# Point mutations in a minibinder against a NirD/YgiW/YdeI family protein

Target, a *Prosthecochloris* NirD/YgiW/YdeI family stress tolerance protein, or possibly one domain of it: MKKKIISSGIGIILLTWVVDVNAEYTGPVYTSSDISTVEVVKTMKDDVPVVLRGRVIGQLRDEHYLFHDSSGEIDIEIDRHVWLNVDDVDQDTFVTIYGEVEREKGSVSVEVYRIEVNASGKAGGSQ

Starting minibinder, 79 residues: SRLEEAKRELRRVQRALARNKRGSDRFWRRNKEAAKRSPEAREIIRGVLMRFWRVKLHLVRRRRAVYKEIDRLEAELAQ

Predicted complex (target, then binder):
Amino acid sequence: MKKKIISSGIGIILLTWVVDVNAEYTGPVYTSSDISTVEVVKTMKDDVPVVLRGRVIGQLRDEHYLFHDSSGEIDIEIDRHVWLNVDDVDQDTFVTIYGEVEREKGSVSVEVYRIEVNASGKAGGSQ
Amino acid sequence: SRLEEAKRELRRVQRALARNKRGSDRFWRRNKEAAKRSPEAREIIRGVLMRFWRVKLHLVRRRRAVYKEIDRLEAELAQ
């Protein structure tokens, strides 16, 4: 069934909601289904967007944390404005982080721009 | 030399990063209690912190570019 997304007097464009995320965008789409592992992220190019699931297991230095999943650990940078969007996170909280790969002077890290607590901590916590 | 110029640029970027960080930290210290008490204040404060963060990202990208230039120039000297 087709729906109008935009109604105007110029012409009637009937668009379907077959692909809700991509109604007007025709290029590549990156979603949570593109989840990587720490090990894979360490091989990625600079500035590639990444999604990781795991735990923030400690603070290395100001705004830098150690992120852990089943494949390893990696330095992640989390600015204070990112923390303001989430409830308390500790070393036992299972999260999804969204960021970009940063490579500088032979080191690799992830600049995080968004954190989600998985299943609001309920489903992940019961496992 | 171009290498000396690149190293001077690196120091300038590092100083700008430090200034930006000090500004962000001072802003947070002054406003963190308001952010705890008020969702509306928290949104405004997050916006200001995000602006500091965007400046940091710009400077970090510039620092990365300067590091790459330094590496390239050092490789040329070692040819």

The target site was largely acidic. Its strands carried Asp47, Glu77, Glu100, Glu102, Glu104, Glu111 and Tyr113, and its loops Asp46, Asp62, Glu63, Asp79 and Lys105. Arg80, His81, Leu84 and Asn85 formed a helical patch. The binder faced this surface mainly with helix 2, with a smaller contribution from helix 1.

All structures, and every gain, loss or lack of change described here, were computed rather than measured. Each trial made one mutation in the parent, meaning the best binder up to that point.

## Trial 1: histidine in place of Arg46

Histidine at binder position 46, in helix 2, lowered predicted affinity. Arginine had lain against target His81, Leu84 and Asn85. Histidine kept His81 and Leu84 but lost Asn85, probably for lack of reach, and new packing of binder Arg64 on target Asp46 did not compensate.

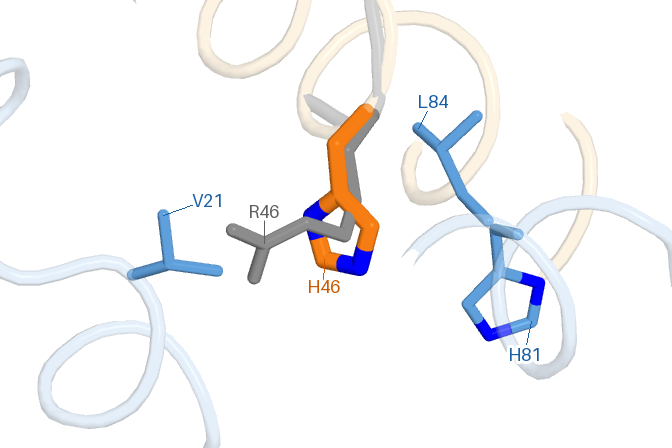
Histidine (orange) in place of Arg46 (gray), with target Val21, His81 and Leu84 (blue) and the old binder laid onto the new pose. Only one of the repeated predictions is pictured each time, with dashes for its possible hydrogen bonds; only those that persist from model to model count as bonds in the text.

## Trial 2: serine in place of Trp53

Serine at this helix 2 position was predicted to destabilize the complex greatly. Tryptophan had covered target Asp79, His81 and Tyr113 and hydrogen-bonded to Glu111, whereas serine offered only a hydrogen bond to Asp79. Binder Leu49, Leu57 and Arg64 also lost packing, suggesting that the large ring supported the surrounding interface.

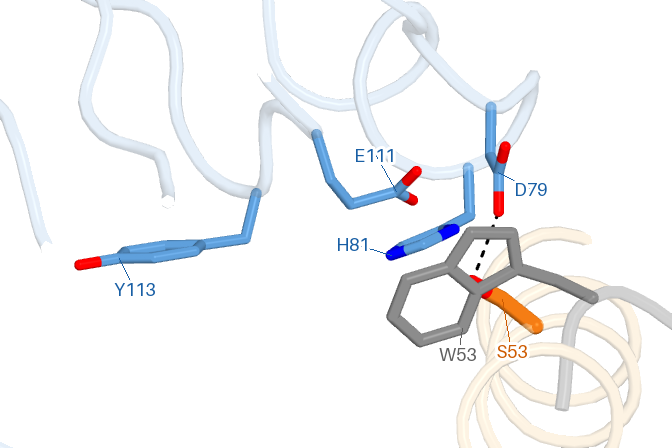
Serine in place of Trp53, with target Asp79, His81, Glu111 and Tyr113.

## Trial 3: glutamine in place of Trp28

With glutamine at position 28, predicted affinity was lower. From helix 1, tryptophan had rested on target Arg80 and Leu84, but glutamine retained only Arg80. A smaller, polar side chain was presumably a poorer cover for the hydrophobic leucine.

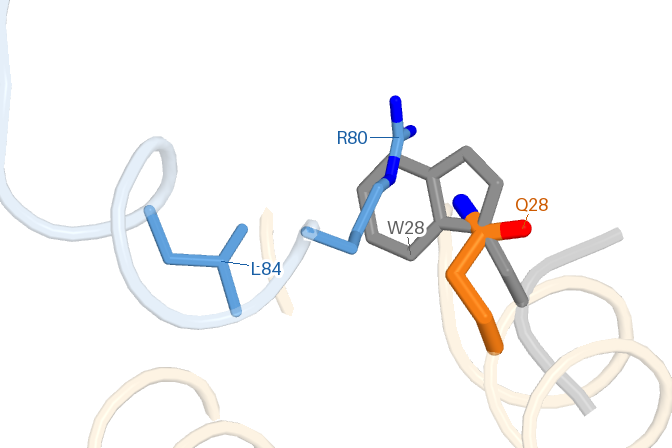
Glutamine in place of Trp28, with target Arg80 and Leu84.

## Trial 4: tyrosine in place of Arg63

Tyrosine at position 63 of helix 2 lowered predicted affinity sharply. Arginine had formed a salt bridge with target Glu104, which the neutral ring only grazed. The binder shifted, and its Arg64 and Tyr67 stopped packing on Glu104, so the salt bridge may have held this stretch of helix in position.

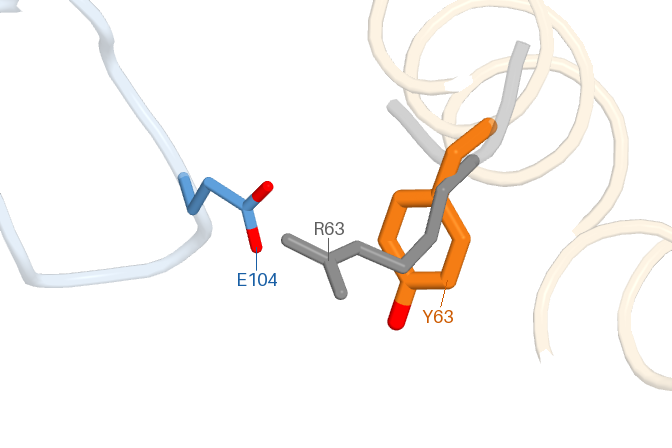
Tyrosine in place of Arg63, with target Glu104.

## Trial 5: asparagine in place of Leu49

Asparagine at position 49 was predicted to be strongly destabilizing. This helix 2 leucine had packed against target Arg80 and His81. The variant could not be placed reliably on the target, leaving its contacts unknown. Burying a polar amide where a hydrocarbon had fitted was a plausible cost.

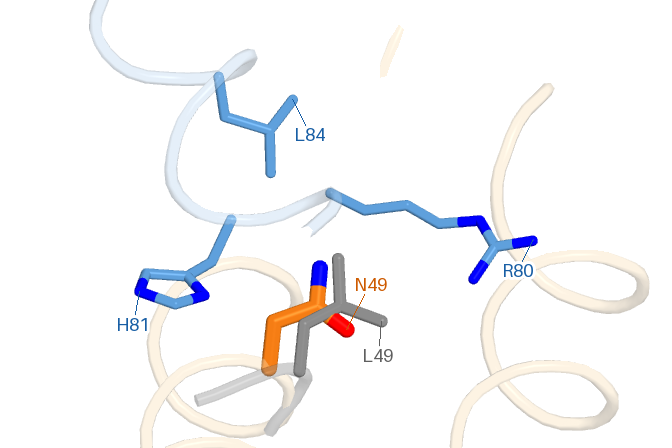
Asparagine in place of Leu49, with target Arg80, His81 and Leu84.

## Trial 6: glutamate in place of Lys56

Predicted affinity was far lower with glutamate at position 56. Lysine had reached from helix 2 to form salt bridges with target Glu63, Glu77 and Asp79. No dependable binding arrangement emerged for the variant, probably because a negative charge would be repelled by this acidic cluster.

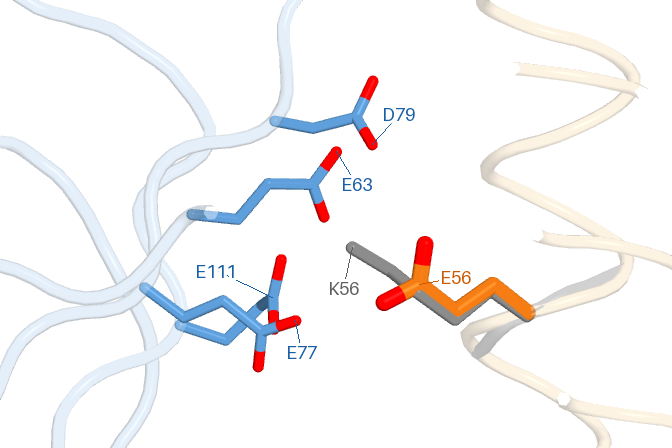
Glutamate in place of Lys56, laid onto the parent's pose, with target Glu63, Glu77, Asp79 and Glu111.

## Trial 7: arginine in place of Tyr67

Arginine at position 67, late in helix 2, was predicted to destabilize the complex. It exchanged tyrosine's packing on target Glu104 and Lys105 for a salt bridge with Glu104. Binder Lys56 lost its salt bridge to target Glu63, which now lay near the like-charged binder Asp25, and binder Arg64 stopped packing on Glu104. These changes apparently outweighed the new charge pair.

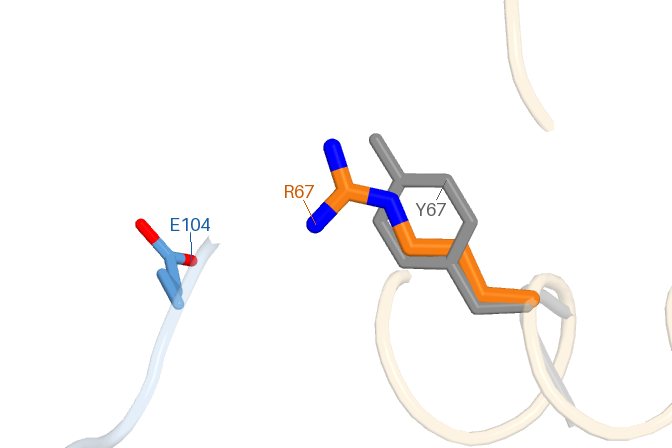
Arginine in place of Tyr67, with target Glu104 and the old binder laid onto the new pose.

## Trial 8: leucine in place of Met50

Leucine at position 50 of helix 2 gave a lower predicted affinity. Both side chains packed on target His81, and binder Arg64 gained packing on target Asp46, so the contacts did not explain the decline. Branched leucine may have fitted less easily than flexible methionine.

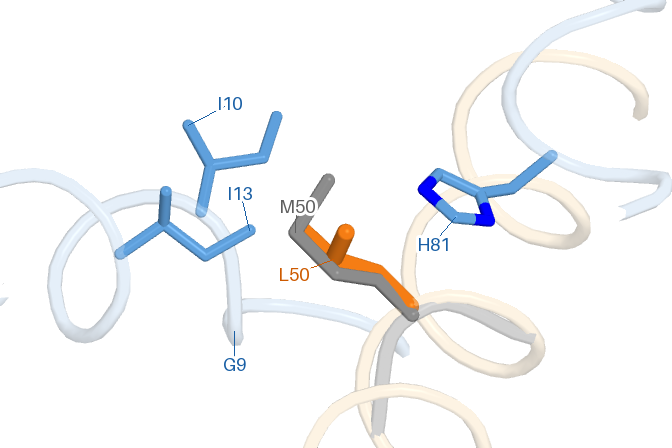
Leucine in place of Met50, with target Gly9, Ile10, Ile13 and His81 and the old binder laid onto the new pose.

## Trial 9: histidine in place of Tyr67

Histidine at position 67 left predicted affinity about the same, and the parent was retained. The smaller ring preserved packing on target Glu104 and Lys105 and added a hydrogen bond to Glu104. That bond brought no evident benefit, perhaps because it merely replaced bonds to water.

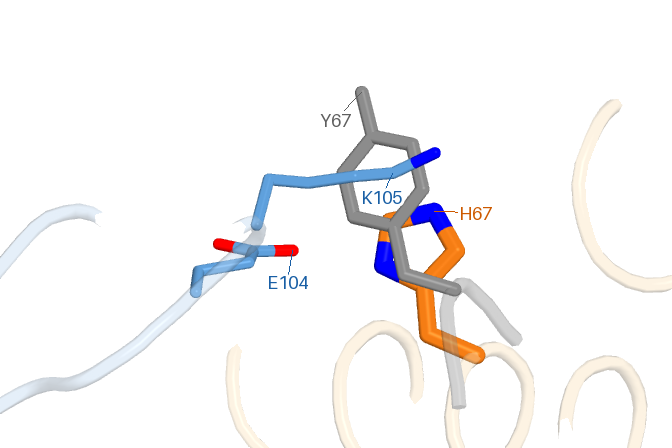
Histidine in place of Tyr67, with target Glu104 and Lys105.

## Trial 10: lysine in place of Arg63

When lysine occupied position 63, predicted affinity fell. The salt bridge with target Glu104 survived, but binder Arg64 and Tyr67 again lost their packing on that residue. Since the decline was milder than with tyrosine, positive charge seemed to supply part of what was needed, and arginine's length and broad guanidinium group the rest.

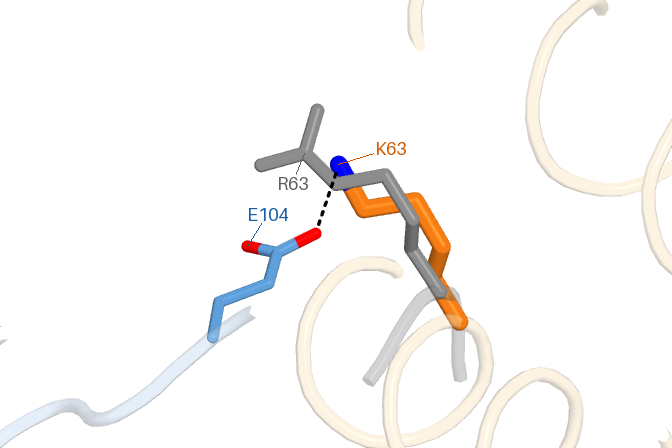
Lysine in place of Arg63, with target Glu104.

## Trial 11: isoleucine in place of Lys56

Isoleucine at position 56 was predicted to destabilize the complex severely. It could not reproduce lysine's salt bridges with target Glu63, Glu77 and Asp79, and the variant's placement was uncertain. With a neutral residue also faring so poorly, the cluster appeared to need a positive partner, beyond simple freedom from repulsion.

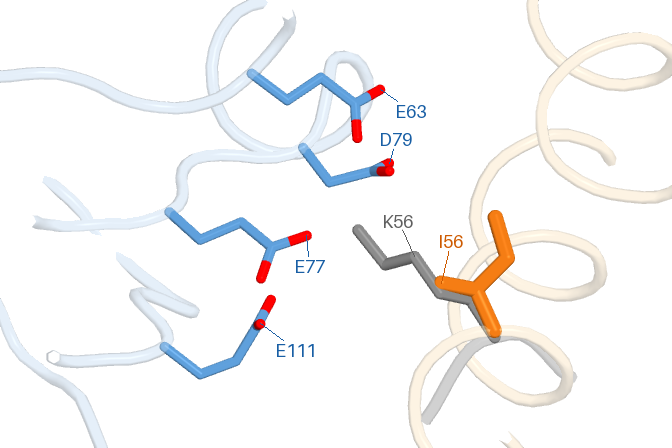
Isoleucine in place of Lys56, laid onto the parent's pose, with target Glu63, Glu77, Asp79 and Glu111.

## Trial 12: proline in place of Met50

Proline at position 50 caused a large drop in predicted affinity. It still touched target His81, but binder Arg46, one turn earlier, lost its packing on target His81 and Leu84. Proline cannot donate the backbone hydrogen bond that a helix would make to that turn, so local distortion was a likely cause.

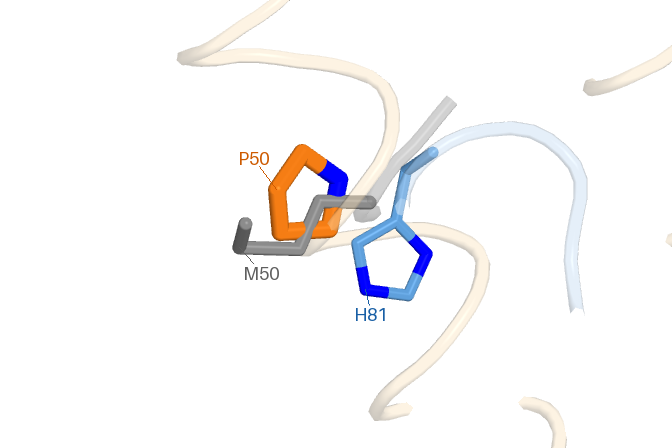
Proline in place of Met50, with target His81.

## Trial 13: tryptophan in place of Arg46

With tryptophan at position 46, predicted affinity was much lower. The ring packed on target His81 and Leu84 and hydrogen-bonded to the His81 backbone but, like histidine, missed Asn85. The binder moved, breaking its Lys56 salt bridge to target Glu63 and its Arg64 packing on target Glu104. Rigid rings seemed less suited here than long, flexible arginine.

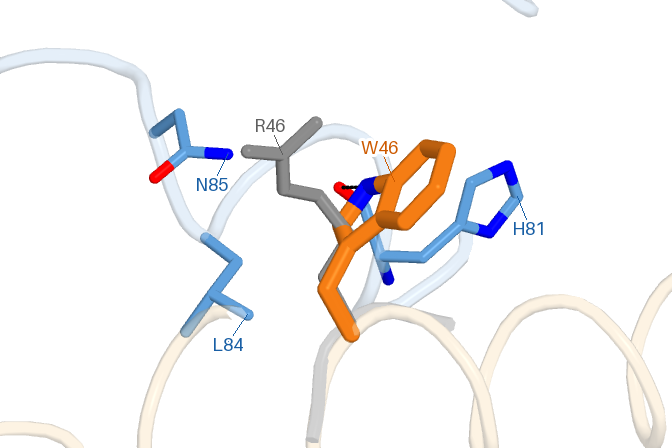
Tryptophan in place of Arg46, with target His81, Leu84 and Asn85.

## Trial 14: glutamine in place of Arg51

Glutamine at position 51 made little difference to predicted affinity and was not carried forward. Neither side chain at this helix 2 position engaged the target consistently, which probably explained why the charge could be spared.

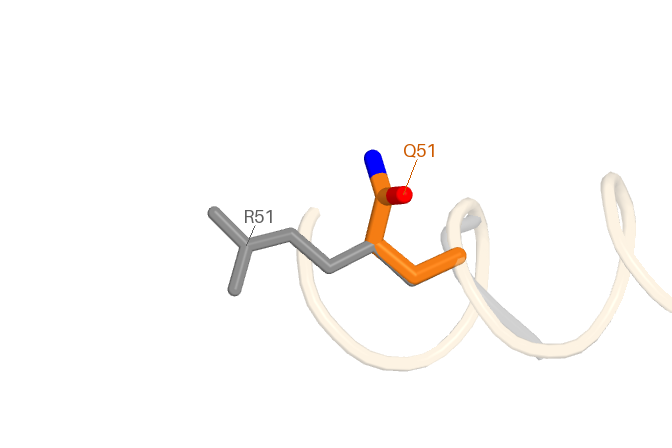
Glutamine in place of Arg51, with no target residue close enough to be drawn.

## Trial 15: tyrosine in place of Trp53

Tyrosine at position 53 lowered predicted affinity drastically. No trustworthy model of the bound variant was obtained, so it was unclear whether any of tryptophan's contacts with target Asp79, His81, Glu111 and Tyr113 could persist. Together with serine, this suggested a need for the indole's particular size and hydrogen-bond geometry, which aromatic character alone did not meet.

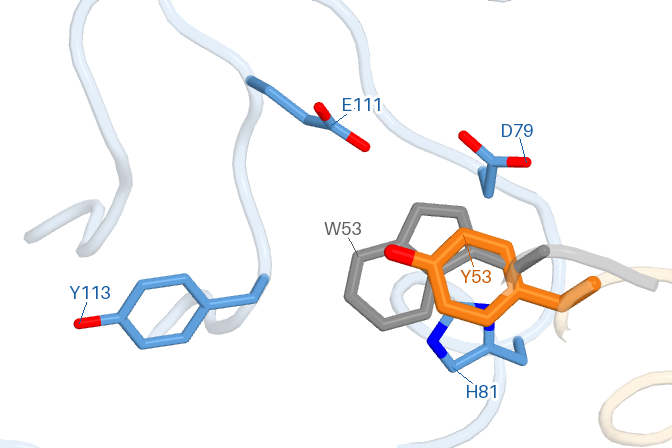
Tyrosine in place of Trp53, with target Asp79, His81, Glu111 and Tyr113.

## Trial 16: lysine in place of Met50

Lysine at position 50 was predicted to stabilize the complex, and this variant became the parent. It packed on target His81 as methionine had, with no new salt bridge, so the contacts left the gain unexplained. Unlike leucine and proline, lysine retained a long, unbranched chain, and its charge may have complemented the acidic site at a distance.

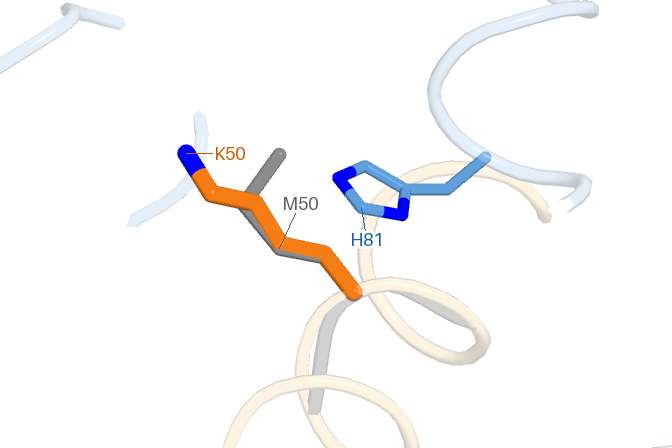
Lysine in place of Met50, with target His81 and the old binder laid onto the new pose.

## Trial 17: serine in place of Val60

Serine at position 60 of helix 2 raised predicted affinity over the Lys50 parent, and the new parent carried both mutations. Valine had only brushed target Glu102 and Glu104. Serine brushed Glu102 alone, and binder Leu57 lost its packing on target Glu111. Although these contacts did not account for the gain, a small polar residue may have suited the carboxylates better than a hydrophobic one.

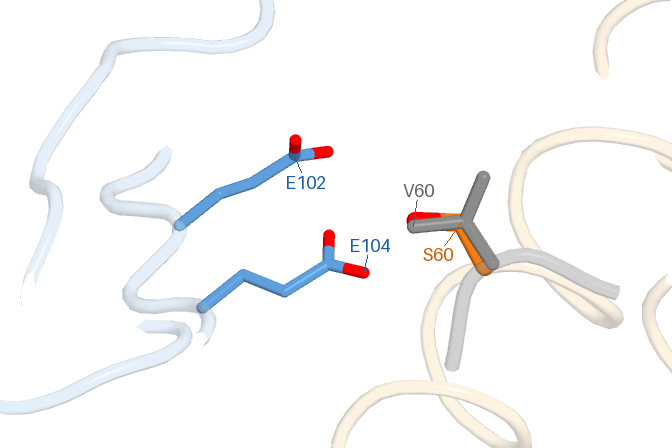
Serine in place of Val60, with target Glu102 and Glu104.

## Trial 18: alanine in place of Arg30

Predicted affinity was essentially unchanged with alanine at position 30, so the parent stood. This helix 1 position had no persistent target contact before or after the mutation. Like Arg51, the arginine seemed to contribute little from outside the interface.

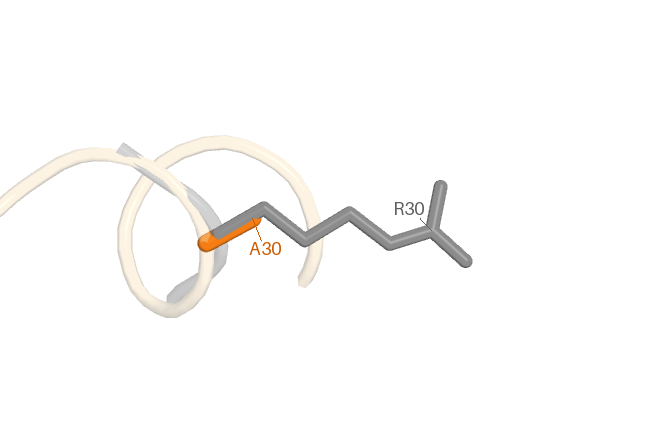
Alanine in place of Arg30, with no target residue close enough to be drawn.

## Trial 19: glutamine in place of Tyr67

Glutamine at position 67 was roughly neutral for predicted affinity and was not adopted. It lost tyrosine's packing on target Glu104 but kept that on Lys105. A ring therefore appeared dispensable. The tolerated residues all touched Lys105, whereas arginine, which shared its charge, did not.

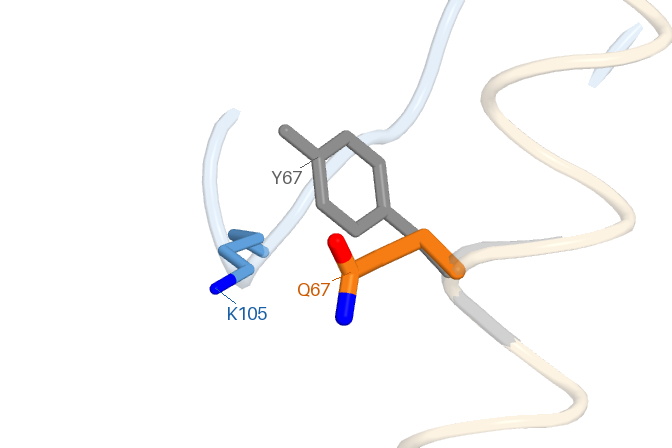
Glutamine in place of Tyr67, with target Lys105 and the old binder laid onto the new pose.

## The final design and what the target favors

The best design carried lysine in place of Met50 and serine in place of Val60. Its predicted affinity was higher than that of the starting binder, and its interface was modelled with confidence.

Final minibinder: SRLEEAKRELRRVQRALARNKRGSDRFWRRNKEAAKRSPEAREIIRGVLKRFWRVKLHLSRRRRAVYKEIDRLEAELAQ

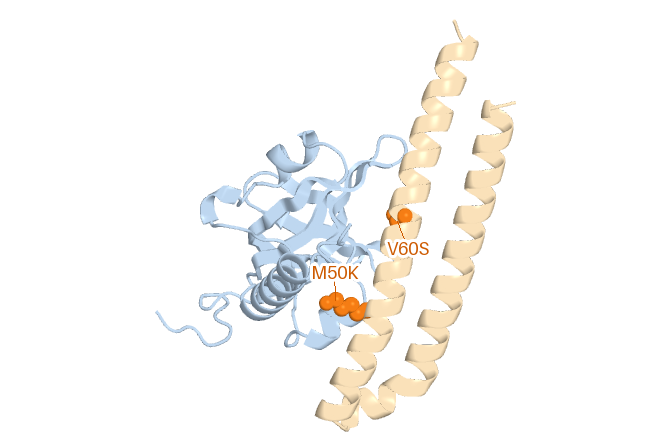
The whole final complex, with the target in pale blue, the binder in pale orange and side chains that differ from the start as orange spheres.

Around the target's helical patch, the predictions favored close, well-shaped packing. Binder Trp53 covered target Asp79, His81 and Tyr113 while hydrogen-bonding to Glu111. Hydrophobic binder Leu49 and Trp28 met target Arg80 and, respectively, His81 and Leu84. Long, flexible, basic side chains were preferred at binder positions 46 and 50, beside target His81.

Along the acidic surface, the predictions favored precisely placed positive charge: binder Lys56 against target Glu63, Glu77 and Asp79, and binder Arg63 against target Glu104. Binder Lys21, Arg61, Arg64 and Lys68 also formed salt bridges in the final model but were not tested. Small, polar serine was preferred to valine at binder position 60, position 67 accepted tyrosine, histidine or glutamine, and positions 30 and 51 tolerated loss of charge.

The predictions argued against smaller side chains at binder positions 28 and 53, a polar amide at 49, rings at 46, leucine or proline at 50, an acidic or hydrophobic residue at 56, tyrosine or even lysine at 63, and arginine at 67. A new hydrogen bond or salt bridge was not favored when it came at the expense of the surrounding contacts.